# A nanobody against an Aquimarina tetratricopeptide repeat protein

The starting design was a 120-residue nanobody that lay across the helices of a tetratricopeptide repeat protein from Aquimarina, making contact mostly through CDR1 and CDR2. All structures and binding outcomes here were predicted computationally, and none was measured.

Target: MRNLFLLFSLTLLVSCKSDNSNNFLENHDHSKHINHKIRNKKAIEFYNKGVKLLKQQDLDSAKVYFYKSLKQEKNSIVLNELGTMALSKNNYQEALNYFNDGIKQEFEYWPSHINKSRTFILSSHFESAEQTLKSMLLKCESDYWKAYANLHLTYIYTNGILNCKKAKESANKAVFIKNDIELKNQYESIIKEKVKYCD

Starting nanobody: EVQLLESGGGLVQPGGSLRLSCAASGFYLFFQRMSWVRQAPGKGPEWVSAILVLYRWTDYADSVKGRFTISRDNSKNTLYLQMNSLRAEDTAVYYCAKEVHDGGKEREYRGQGTLVTVSS

This is the structural model for those sequences.
């Protein structure tokens, strides 16, 4: 009984850190590269409840708690969660509104810029996706996020805008992403298939 | 050019399993919404499952939920459909599809399909 309580306490601490650091619907864990945090205690509690409901695929209830969290503290992490929920339902304009609000709230919360560009990619607005990432890159100092943005630009230049010179340039700027084993596979897939044909 | 090549179909008895594959070329799966669609003999097309590849979002038709699993291998640019507990009504040609939204209209790229026959 006492050991079970200690295990629960440790588990709760780990869950809180993970839930504050990374977007739940995001397939890759970016938490090591996210410095932003929700600071208000009630906002954290509501955010964590929203994430739990999202894990249960209760999107309507999750959305209610994310709004309760935003009422306590407007935060780009929560806005990014709402944006990816909208994107999962093909609600592209709603997703863009959330990601734009996230960018306004905290310009240097880079996941909002990435997800805004993905929304444009998924809706076939490749020039807008390019502009989003270029605007991010003017201000971004993180080697990781710069490389990840350039990975998305490489995709744009090989699948939408179709510009081999720009694809090679962005691919070279994305090389740092290979330090992440999971993203290395994404990088090599993009480089192997499309940038290779540009040679 | 976009190309999708389905494989893994065949004849299987009720209760059996099959794993369908869809090899994609000309685009990369991981920035896409991909789906499986099936068409039974003499019937119209029926949506089966979808995945938003960069996110953990998946969705299923009620008729296959709990029995079918959509997945992908980004390194092989390949989409999968694991089909378990197969039933006679699952008999169909199965297509993978790349969905594109452009100006409020959906466009769809499909492969040639792979035939699944579930028969005693």
């Amino acid at each position: 009984m006492r050991n079970l309580f200690l295990l629960f306490s440790l588990t709760l601490l780990v869950s809180c850190k993970s839930d504050n650091s990374n977007n739940f619907l995001e397939n890759h864990d970016h938490s090591k590269h996210i410095n932003h945090k929700i600071r208000n205690k009630k906002a954290i509690e509501f955010y964590n409840k929203g994430v739990k409901l999202l894990k249960q695929q209760d999107l309507d209830s999750a959305k209610v708690y994310f709004y309760k969290s935003l009422k306590q503290e407007k935060n780009s992490i929560v806005l990014n969660e709402l944006g990816t929920m909208a994107l999962s339902k093909n609600n592209y304009q709603e997703a863009l509104n959330y990601f734009n609000d996230g960018i306004k709230q905290e310009f240097e919360y880079w996941p909002s810029h990435i997800n805004k560009s993905r929304t444009f990619i998924l809706s076939s607005h490749f020039e807008s996706a390019e502009q989003t990432l270029k605007s991010m890159l003017l201000k971004c100092e993180s080697d990781y996020w710069k490389a990840y943005a350039n990975l998305h630009l490489t995709y744009i230049y090989t699948n939408g805008i179709l510009n081999c010179k720009k694809a090679k340039e962005s691919a070279n700027k994305a090389v740092f992403i290979k330090n992440d084993i999971e993203l290395k596979n994404q990088y090599e897939s993009i480089i192997k298939e499309k940038v290779k044909y540009c040679d | 050019e976009v190309q999708l090549l389905e494989s893994g179909g065949g004849l299987v008895q009720p209760g059996g399993s099959l794993r369908l594959s869809c090899a994609a070329s000309g685009f990369y799966l991981f920035f896409q919404r991909m789906s499986w669609v099936r068409q039974a003999p003499g019937k119209g097309p029926e949506w089966v499952s979808a995945i938003l590849v960069l996110y953990r979002w998946t969705d299923y038709a009620d008729s296959v939920k709990g029995r079918f699993t959509i997945s992908r291998d980004n390194s092989k640019n390949t989409l999968y459909l694991q089909m378990n507990s197969l039933r006679a009504e699952d008999t169909a040609v199965y297509y993978c599809a790349k969905e594109v939204h452009d100006g409020g209209k959906e466009r769809e790229y499909r492969g040639q399909g792979t035939l699944v026959t579930v028969s005693s």

Numbering runs sequentially along each chain, with no antibody scheme. In CDR1, Tyr28, Phe30, Phe31 and Gln32 gathered around target Tyr155 and Ile190, while Arg33 reached target Ser88 and Asn90. CDR2 met both the helical surface around target Leu87 and the target loop from Phe24 to Asn27. From CDR3, His101 rested against target Tyr92. Each mutant was made from the incumbent, the best design at that point, and compared with it.

## The tyrosines of CDR1 and CDR2

Benchmarked against the incumbent, Tyr28→Phe ranked far lower for predicted binding. The tyrosine had lain against target Tyr155, Ser189, Ile190 and Glu193, and the mutant could not be placed reliably. Only a hydroxyl was removed, and it had no hydrogen bond to the target, so the contacts did not explain the loss.

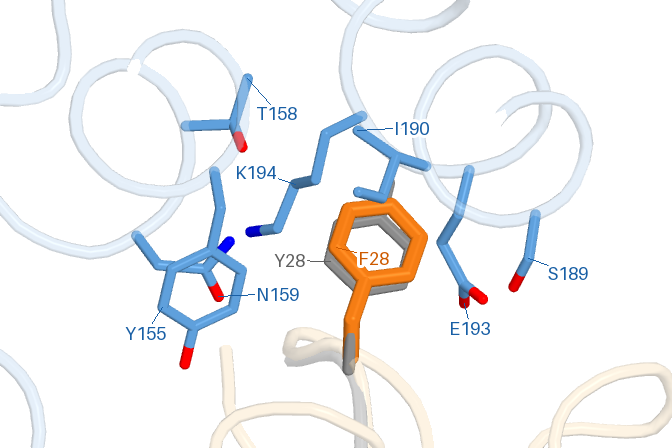
Tyr28→Phe laid onto the incumbent's pose near target Tyr155, Ile190 and Glu193, with the old side chain gray, the new one orange and target residues blue. In every panel, a dashed line is a polar contact in that particular model; some don't hold up in repeat predictions, and the text doesn't count them.

Next came Tyr55→Leu, which badly hurt predicted binding. This CDR2 tyrosine had nestled against target Leu25, Thr84 and Leu87 while hydrogen-bonding to Asn115 and Arg118. No dependable pose emerged with leucine, which is hydrophobic but presumably lacked the reach and polar tip to do both jobs.

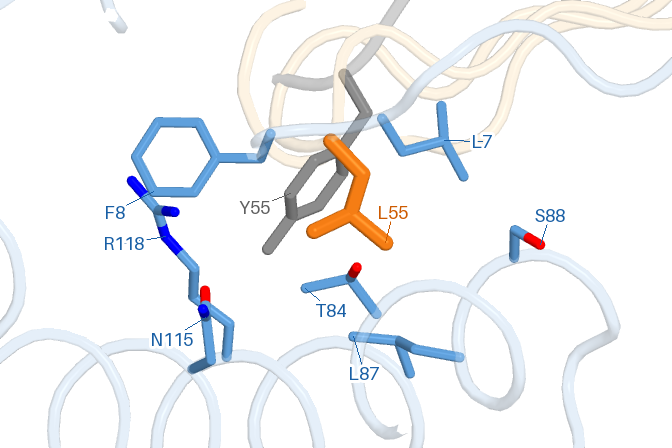
Tyr55→Leu with target Thr84, Leu87, Asn115 and Arg118.

The binder with Tyr28→Phe + Gln32→Ala + Leu52→Ala was expected to bind far less avidly than the incumbent. Gln32 had hydrogen-bonded to target Tyr155, and Leu52 had covered target Leu87 and Leu122. The pose became uncertain, but Phe28 alone had done that, so the alanines could not be judged.

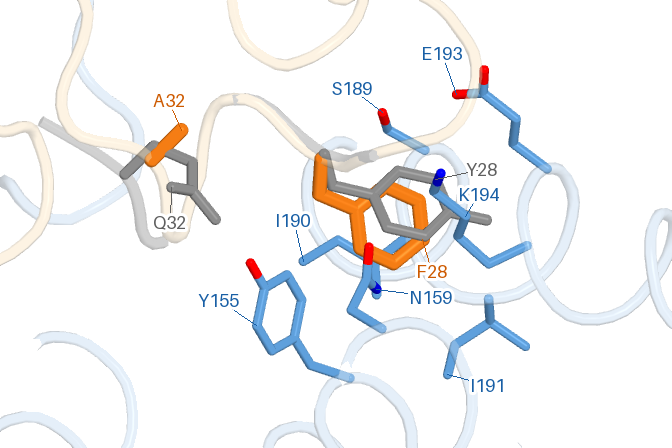
Tyr28→Phe and Gln32→Ala with target Tyr155, Ser189 and Ile190.

Tyr28→Ile + Tyr55→Ser + His101→Tyr was likely a major setback, and gave no convincing complex. All three CDRs changed, including the histidine hydrogen-bonded to target Tyr92. Serine was probably too short to replace Tyr55, though its share was not isolated.

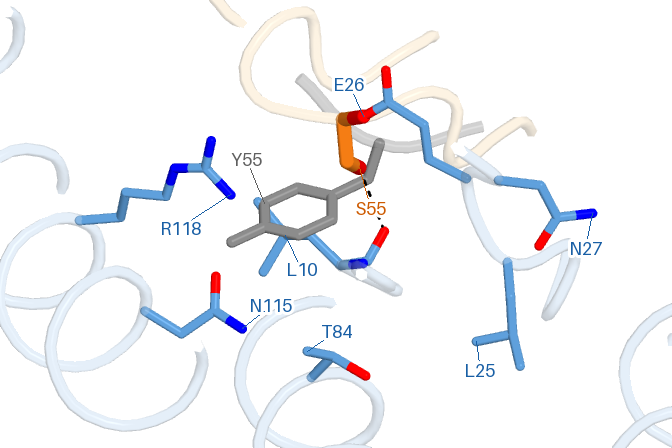
Tyr55→Ser with target Leu25, Thr84, Asn115 and Arg118.

Predicted binding by Gly26→Arg + Phe30→Tyr + Tyr55→Thr trailed far behind the incumbent's. The Gly26 backbone had hydrogen-bonded to target Lys194, and Phe30 had leaned on target Ile190. The mutant found no clear placement. Losing Tyr55 may have sufficed, but either CDR1 swap could have contributed.

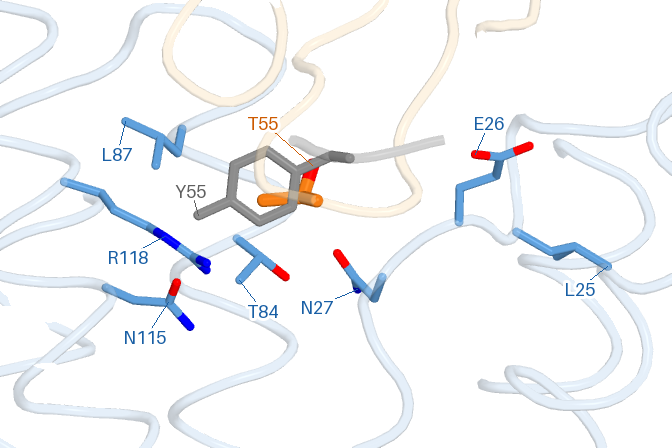
Tyr55→Thr with target Leu25, Thr84, Leu87 and Asn115.

## Around target Asn90, Tyr92 and Tyr155

Set against the incumbent, Arg33→Asn ranked much lower for predicted binding. Arginine had lain along target Asn90, hydrogen-bonding to it and to the Ser88 backbone. Asparagine can donate hydrogen bonds too, but probably could not span the distance, and the docking was left unresolved.

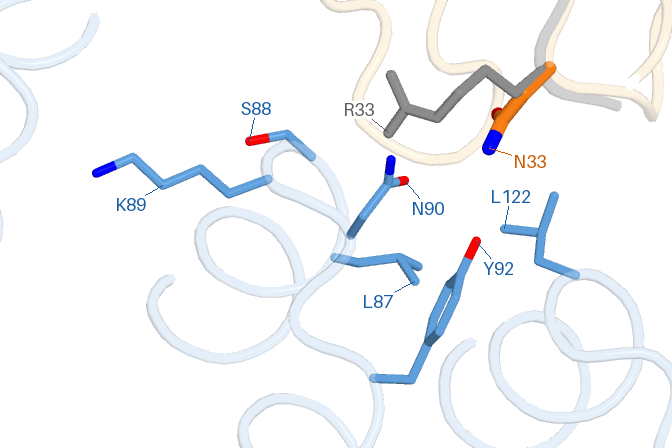
Arg33→Asn laid onto the incumbent's pose near target Ser88, Asn90 and Tyr92.

Then there was His101→Thr, which left predicted binding about the same and was not kept. Threonine gave up the packing and hydrogen bond with target Tyr92 but retained the backbone bond to Ser124. Binder Tyr28 also gained a bond to the target's Ser189 backbone. The Tyr92 contact therefore seemed dispensable.

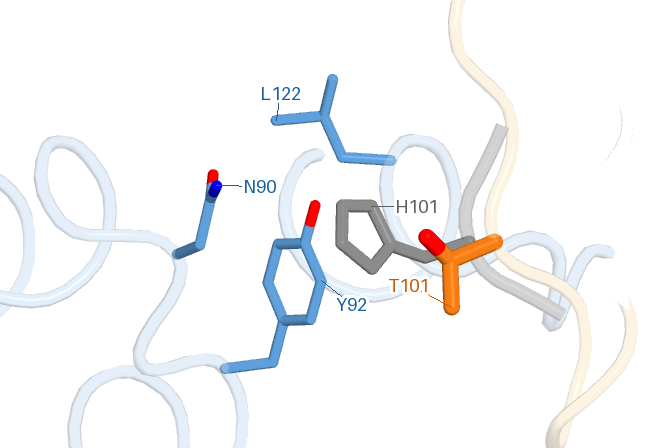
His101→Thr with target Asn90, Tyr92 and Leu122.

With Phe31→Met + Gln32→Leu + Tyr55→Trp, the binder was expected to bind less avidly than the incumbent. Met31 kept target His152 and Tyr155 but lost Ile121, and Leu32 could not hydrogen-bond to Tyr155. Trp55 lay against target Leu25, Leu87, Arg118 and Leu122 without tyrosine's hydrogen bonds. Elsewhere, Phe30 gained target Tyr155, while Arg33 lost its bond to target Ser88 and Leu52 left target Leu87. The new packing apparently did not repay these losses.

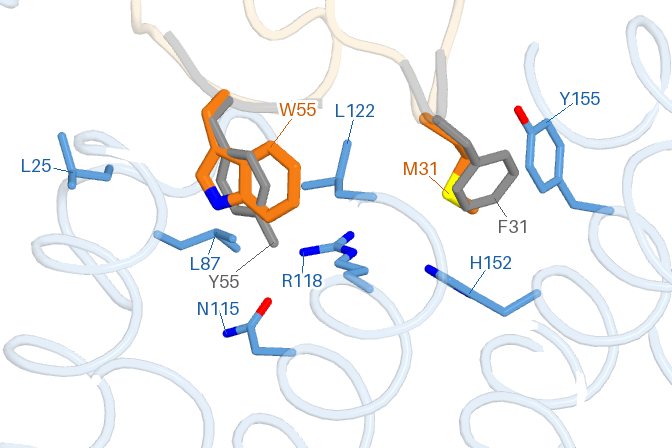
Tyr55→Trp and Phe31→Met with target Leu87, Arg118, His152 and Tyr155.

Arg33→Thr was likely a large step backward, with no trustworthy pose. Like asparagine, threonine is polar but short, which again suggested that target Ser88 and Asn90 called for arginine's length and its several hydrogen-bond donors.

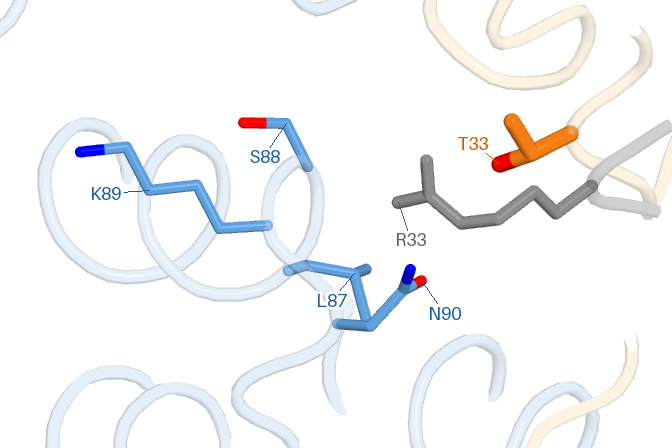
Arg33→Thr with target Leu87, Ser88, Lys89 and Asn90.

## The patch at target Leu87 and Leu122

Modelled binding by Leu52→Phe fell far short of the incumbent's. Leucine had fitted against target Leu87 and Leu122, whereas the mutant had no settled position. Both side chains are hydrophobic, so the ring's size or shape was the probable difficulty.

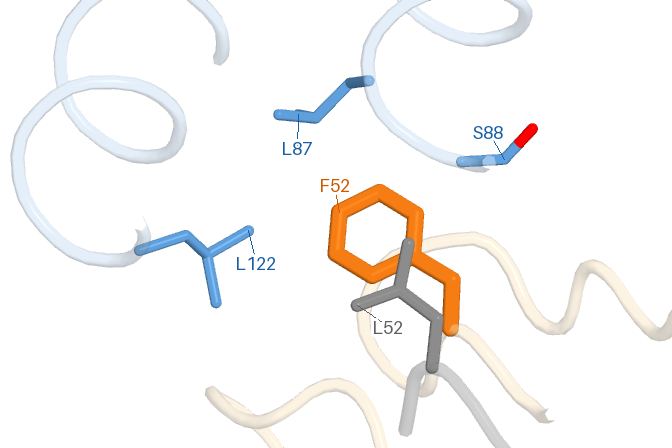
Leu52→Phe with target Leu87, Ser88 and Leu122.

Compared with the incumbent, Phe27→Gln + Tyr28→Asp + Leu52→Trp ranked far lower for predicted binding and could not be docked with confidence. Binder Phe27 had only grazed target Asn159. Likelier causes, neither isolated, were a negative charge near target Ile190 and Glu193 and an even larger ring at binder position 52.

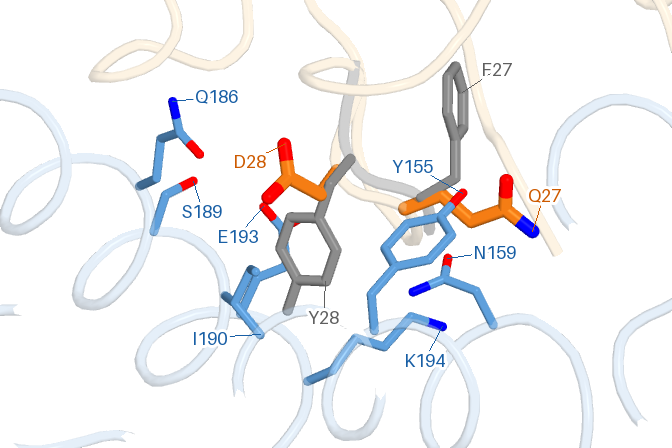
Tyr28→Asp and Phe27→Gln laid onto the incumbent's pose near target Tyr155, Asn159, Ile190 and Glu193.

As for Tyr55→Val, it severely weakened predicted binding and left the pose in doubt. Short, branched and nonpolar, valine presumably could neither fill the space by target Leu25, Thr84 and Leu87 nor engage Asn115.

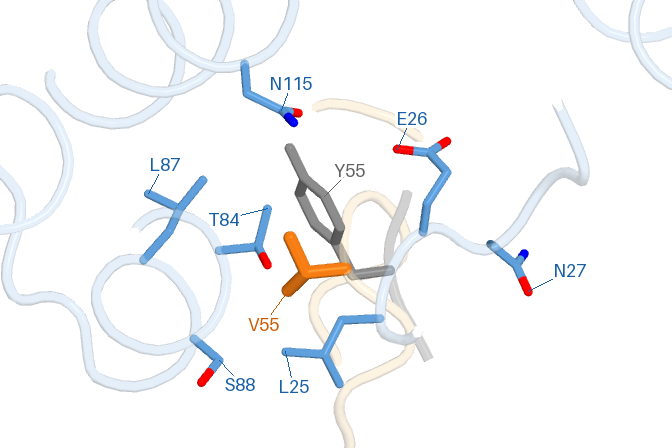
Tyr55→Val laid onto the incumbent's pose near target Leu25, Thr84, Leu87 and Asn115.

The binder with Leu54→Phe was expected to bind more avidly, and became the incumbent. This CDR2 residue kept its backbone bond to target Asn27 and its contact with Arg118, and now also reached Leu87 and Leu122. Fuller coverage of that hydrophobic patch plausibly explained the gain. The surroundings shifted too: framework Arg72 hydrogen-bonded to target Asn27, Tyr28 bonded to the target's Ser189 backbone, and Trp57 met target Lys89. In exchange, Phe30 left target Ile190, Phe31 left target Ile121, and Tyr55 lost its bond to target Arg118.

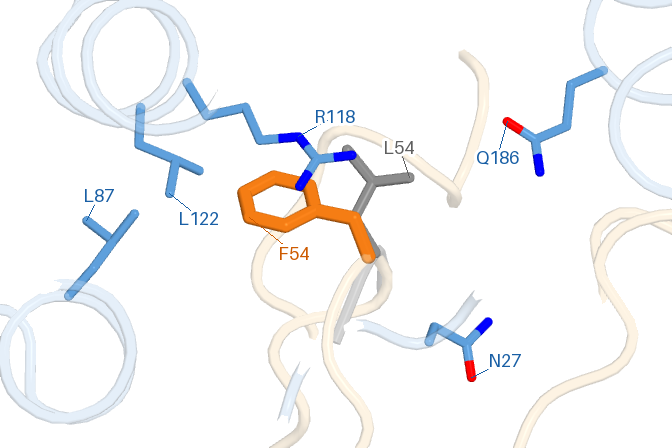
Leu54→Phe with target Asn27, Leu87, Arg118 and Leu122.

## The target loops and their neighbouring helices

Asp102→Glu was likely an improvement, and was carried forward with Phe54. In CDR3, aspartate had only brushed target Ser124, whereas glutamate rested against it, presumably through the reach of its extra methylene. No new salt bridge appeared, and Tyr28 lost its bond to the target's Ser189 backbone.

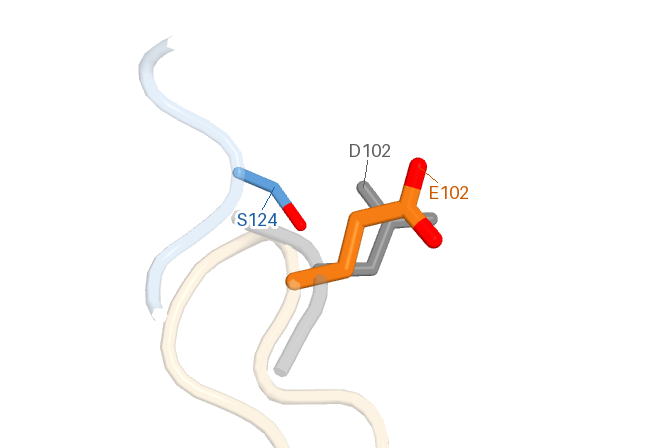
Asp102→Glu with target Ser124.

Predicted binding by Tyr28→Ile + Arg56→Pro + Trp57→Tyr lagged far behind the new incumbent's. Arg56 had lain on target Phe24 and Leu25 and hydrogen-bonded to the backbone from Phe24 to Glu26. Proline, which has no backbone NH, merely skimmed target Asn27 and Gln57. Tyr57 kept target Ser88 but traded the target's Leu25, Gln57 and Leu59 for its Leu54, Met85 and Thr84, hydrogen-bonding to the last. Ile28 kept target Tyr155 and Ile190 but lost Ile191 and Lys194, and Tyr55 slipped off target Leu25. Release of the target loop was a plausible cause, although the swaps were not separated.

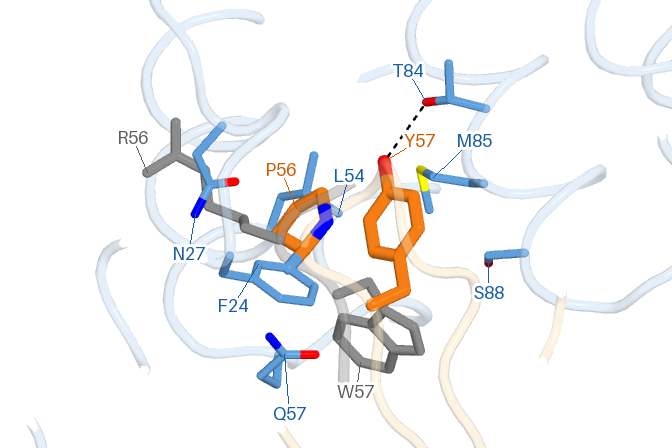
Trp57→Tyr and Arg56→Pro with target Phe24, Asn27, Gln57, Thr84 and Ser88.

Leu52→Phe, now alongside Phe54 and Glu102, again sharply reduced predicted binding. Leucine had still been touching target Leu87 and Leu122, and the mutant gave no reliable complex. The ring seemed to fit no better in this setting.

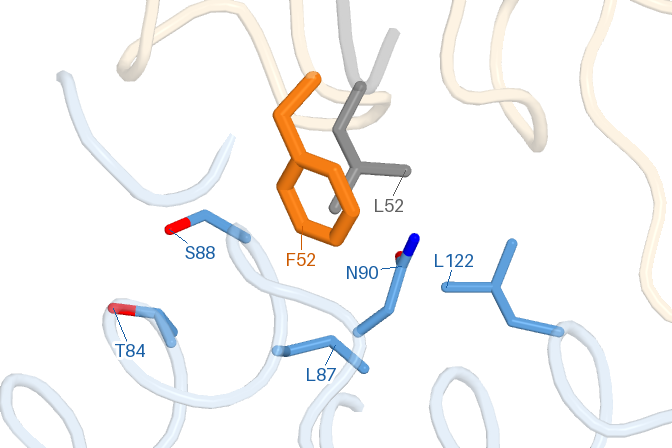
Leu52→Phe with target Thr84, Leu87, Asn90 and Leu122.

## From target Ile190 across to Leu25

Benchmarked against the incumbent, Tyr28→Ile + Gln32→Ala + Val53→Gly ranked higher for predicted binding, and all three swaps were kept. Tyr28 had by then been lying against target Tyr155, Ile190, Ile191 and Lys194, with a bond to the Ile191 backbone. Ile28 instead sat against target Tyr155, Ser189, Ile190 and Glu193, a reasonable seat for a branched hydrophobic group. Ala32 gave up the bond to target Tyr155 and made no lasting contact, while Gly53, like valine, hardly reached target Asn27. Smaller side chains may have let the loops settle, but no single swap could be credited. The result did suggest that the earlier Ile28 mutants had suffered from their other swaps.

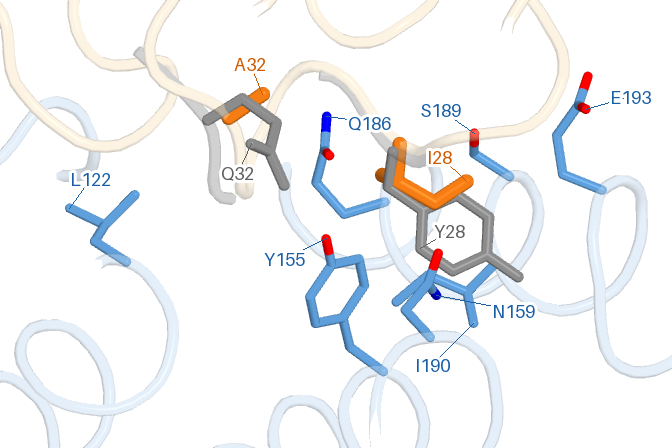
Tyr28→Ile and Gln32→Ala with target Tyr155, Ser189, Ile190 and Glu193.

Ile28→Leu + Tyr55→His + Arg56→Ile was likely a severe setback. Leu28 lost only target Glu193. His55 touched and hydrogen-bonded to target Thr84 but abandoned Leu25, Leu87 and Asn115. Ile56 met target Phe5, Phe24 and Asn27 and kept the backbone pairing with Leu25, but lacked arginine's bonds to Phe24 and Glu26. Also gone were the Phe54 bond to target Asn27, the Trp57 contact with target Leu25, and a salt bridge from Asp59 to target Lys89. This pattern pointed more to CDR2 than to position 28, without proving it.

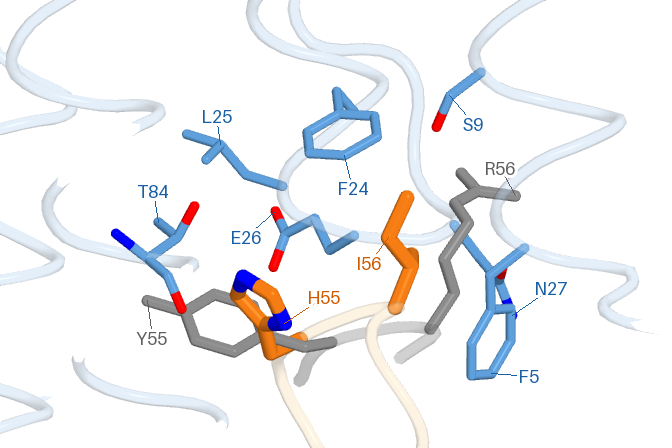
Arg56→Ile and Tyr55→His with target Phe24, Leu25, Glu26, Asn27 and Thr84.

## The interface as a whole

The best design carried Tyr28→Ile + Gln32→Ala + Val53→Gly + Leu54→Phe + Asp102→Glu. It ranked far above the start for predicted binding, with a confidently modelled interface.

Its sequence: EVQLLESGGGLVQPGGSLRLSCAASGFILFFARMSWVRQAPGKGPEWVSAILGFYRWTDYADSVKGRFTISRDNSKNTLYLQMNSLRAEDTAVYYCAKEVHEGGKEREYRGQGTLVTVSS

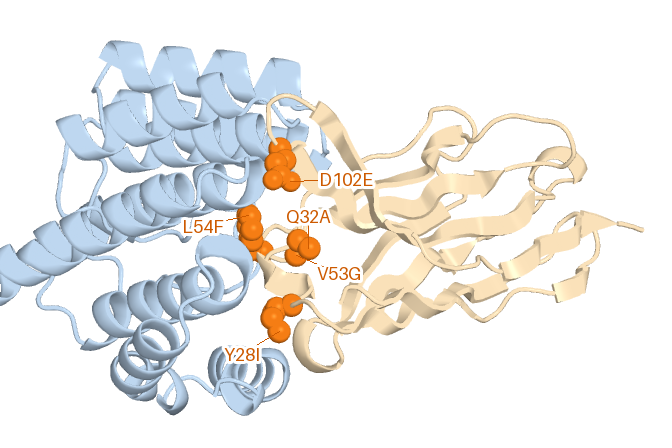
The whole final complex, with the target pale blue, the binder pale orange and the side chains that differ from the start as orange spheres.

The predictions favoured a CDR2 that held the target's helices and its Phe24 to Asn27 loop together. That meant leucine at binder position 52 and phenylalanine at 54 over the patch around target Leu122, and tyrosine at 55 to combine packing with a hydrogen bond to target Asn115. Arg56 and Trp57 lay along the target loop, though they were only changed in combinations.

In CDR1, the predictions favoured the long, hydrogen-bonding Arg33 at target Ser88 and Asn90, and hydrophobic cover of target Tyr155 and Ile190 by Phe31 and Ile28, the latter together with small residues at 32 and 53. In CDR3, position 101 tolerated threonine, and 102 did better with glutamate than aspartate. The swaps to avoid, as modelled, were shortening Arg33, enlarging Leu52, replacing Tyr55, putting phenylalanine at 28, and probably any that gave up Arg56's bonds to the target backbone.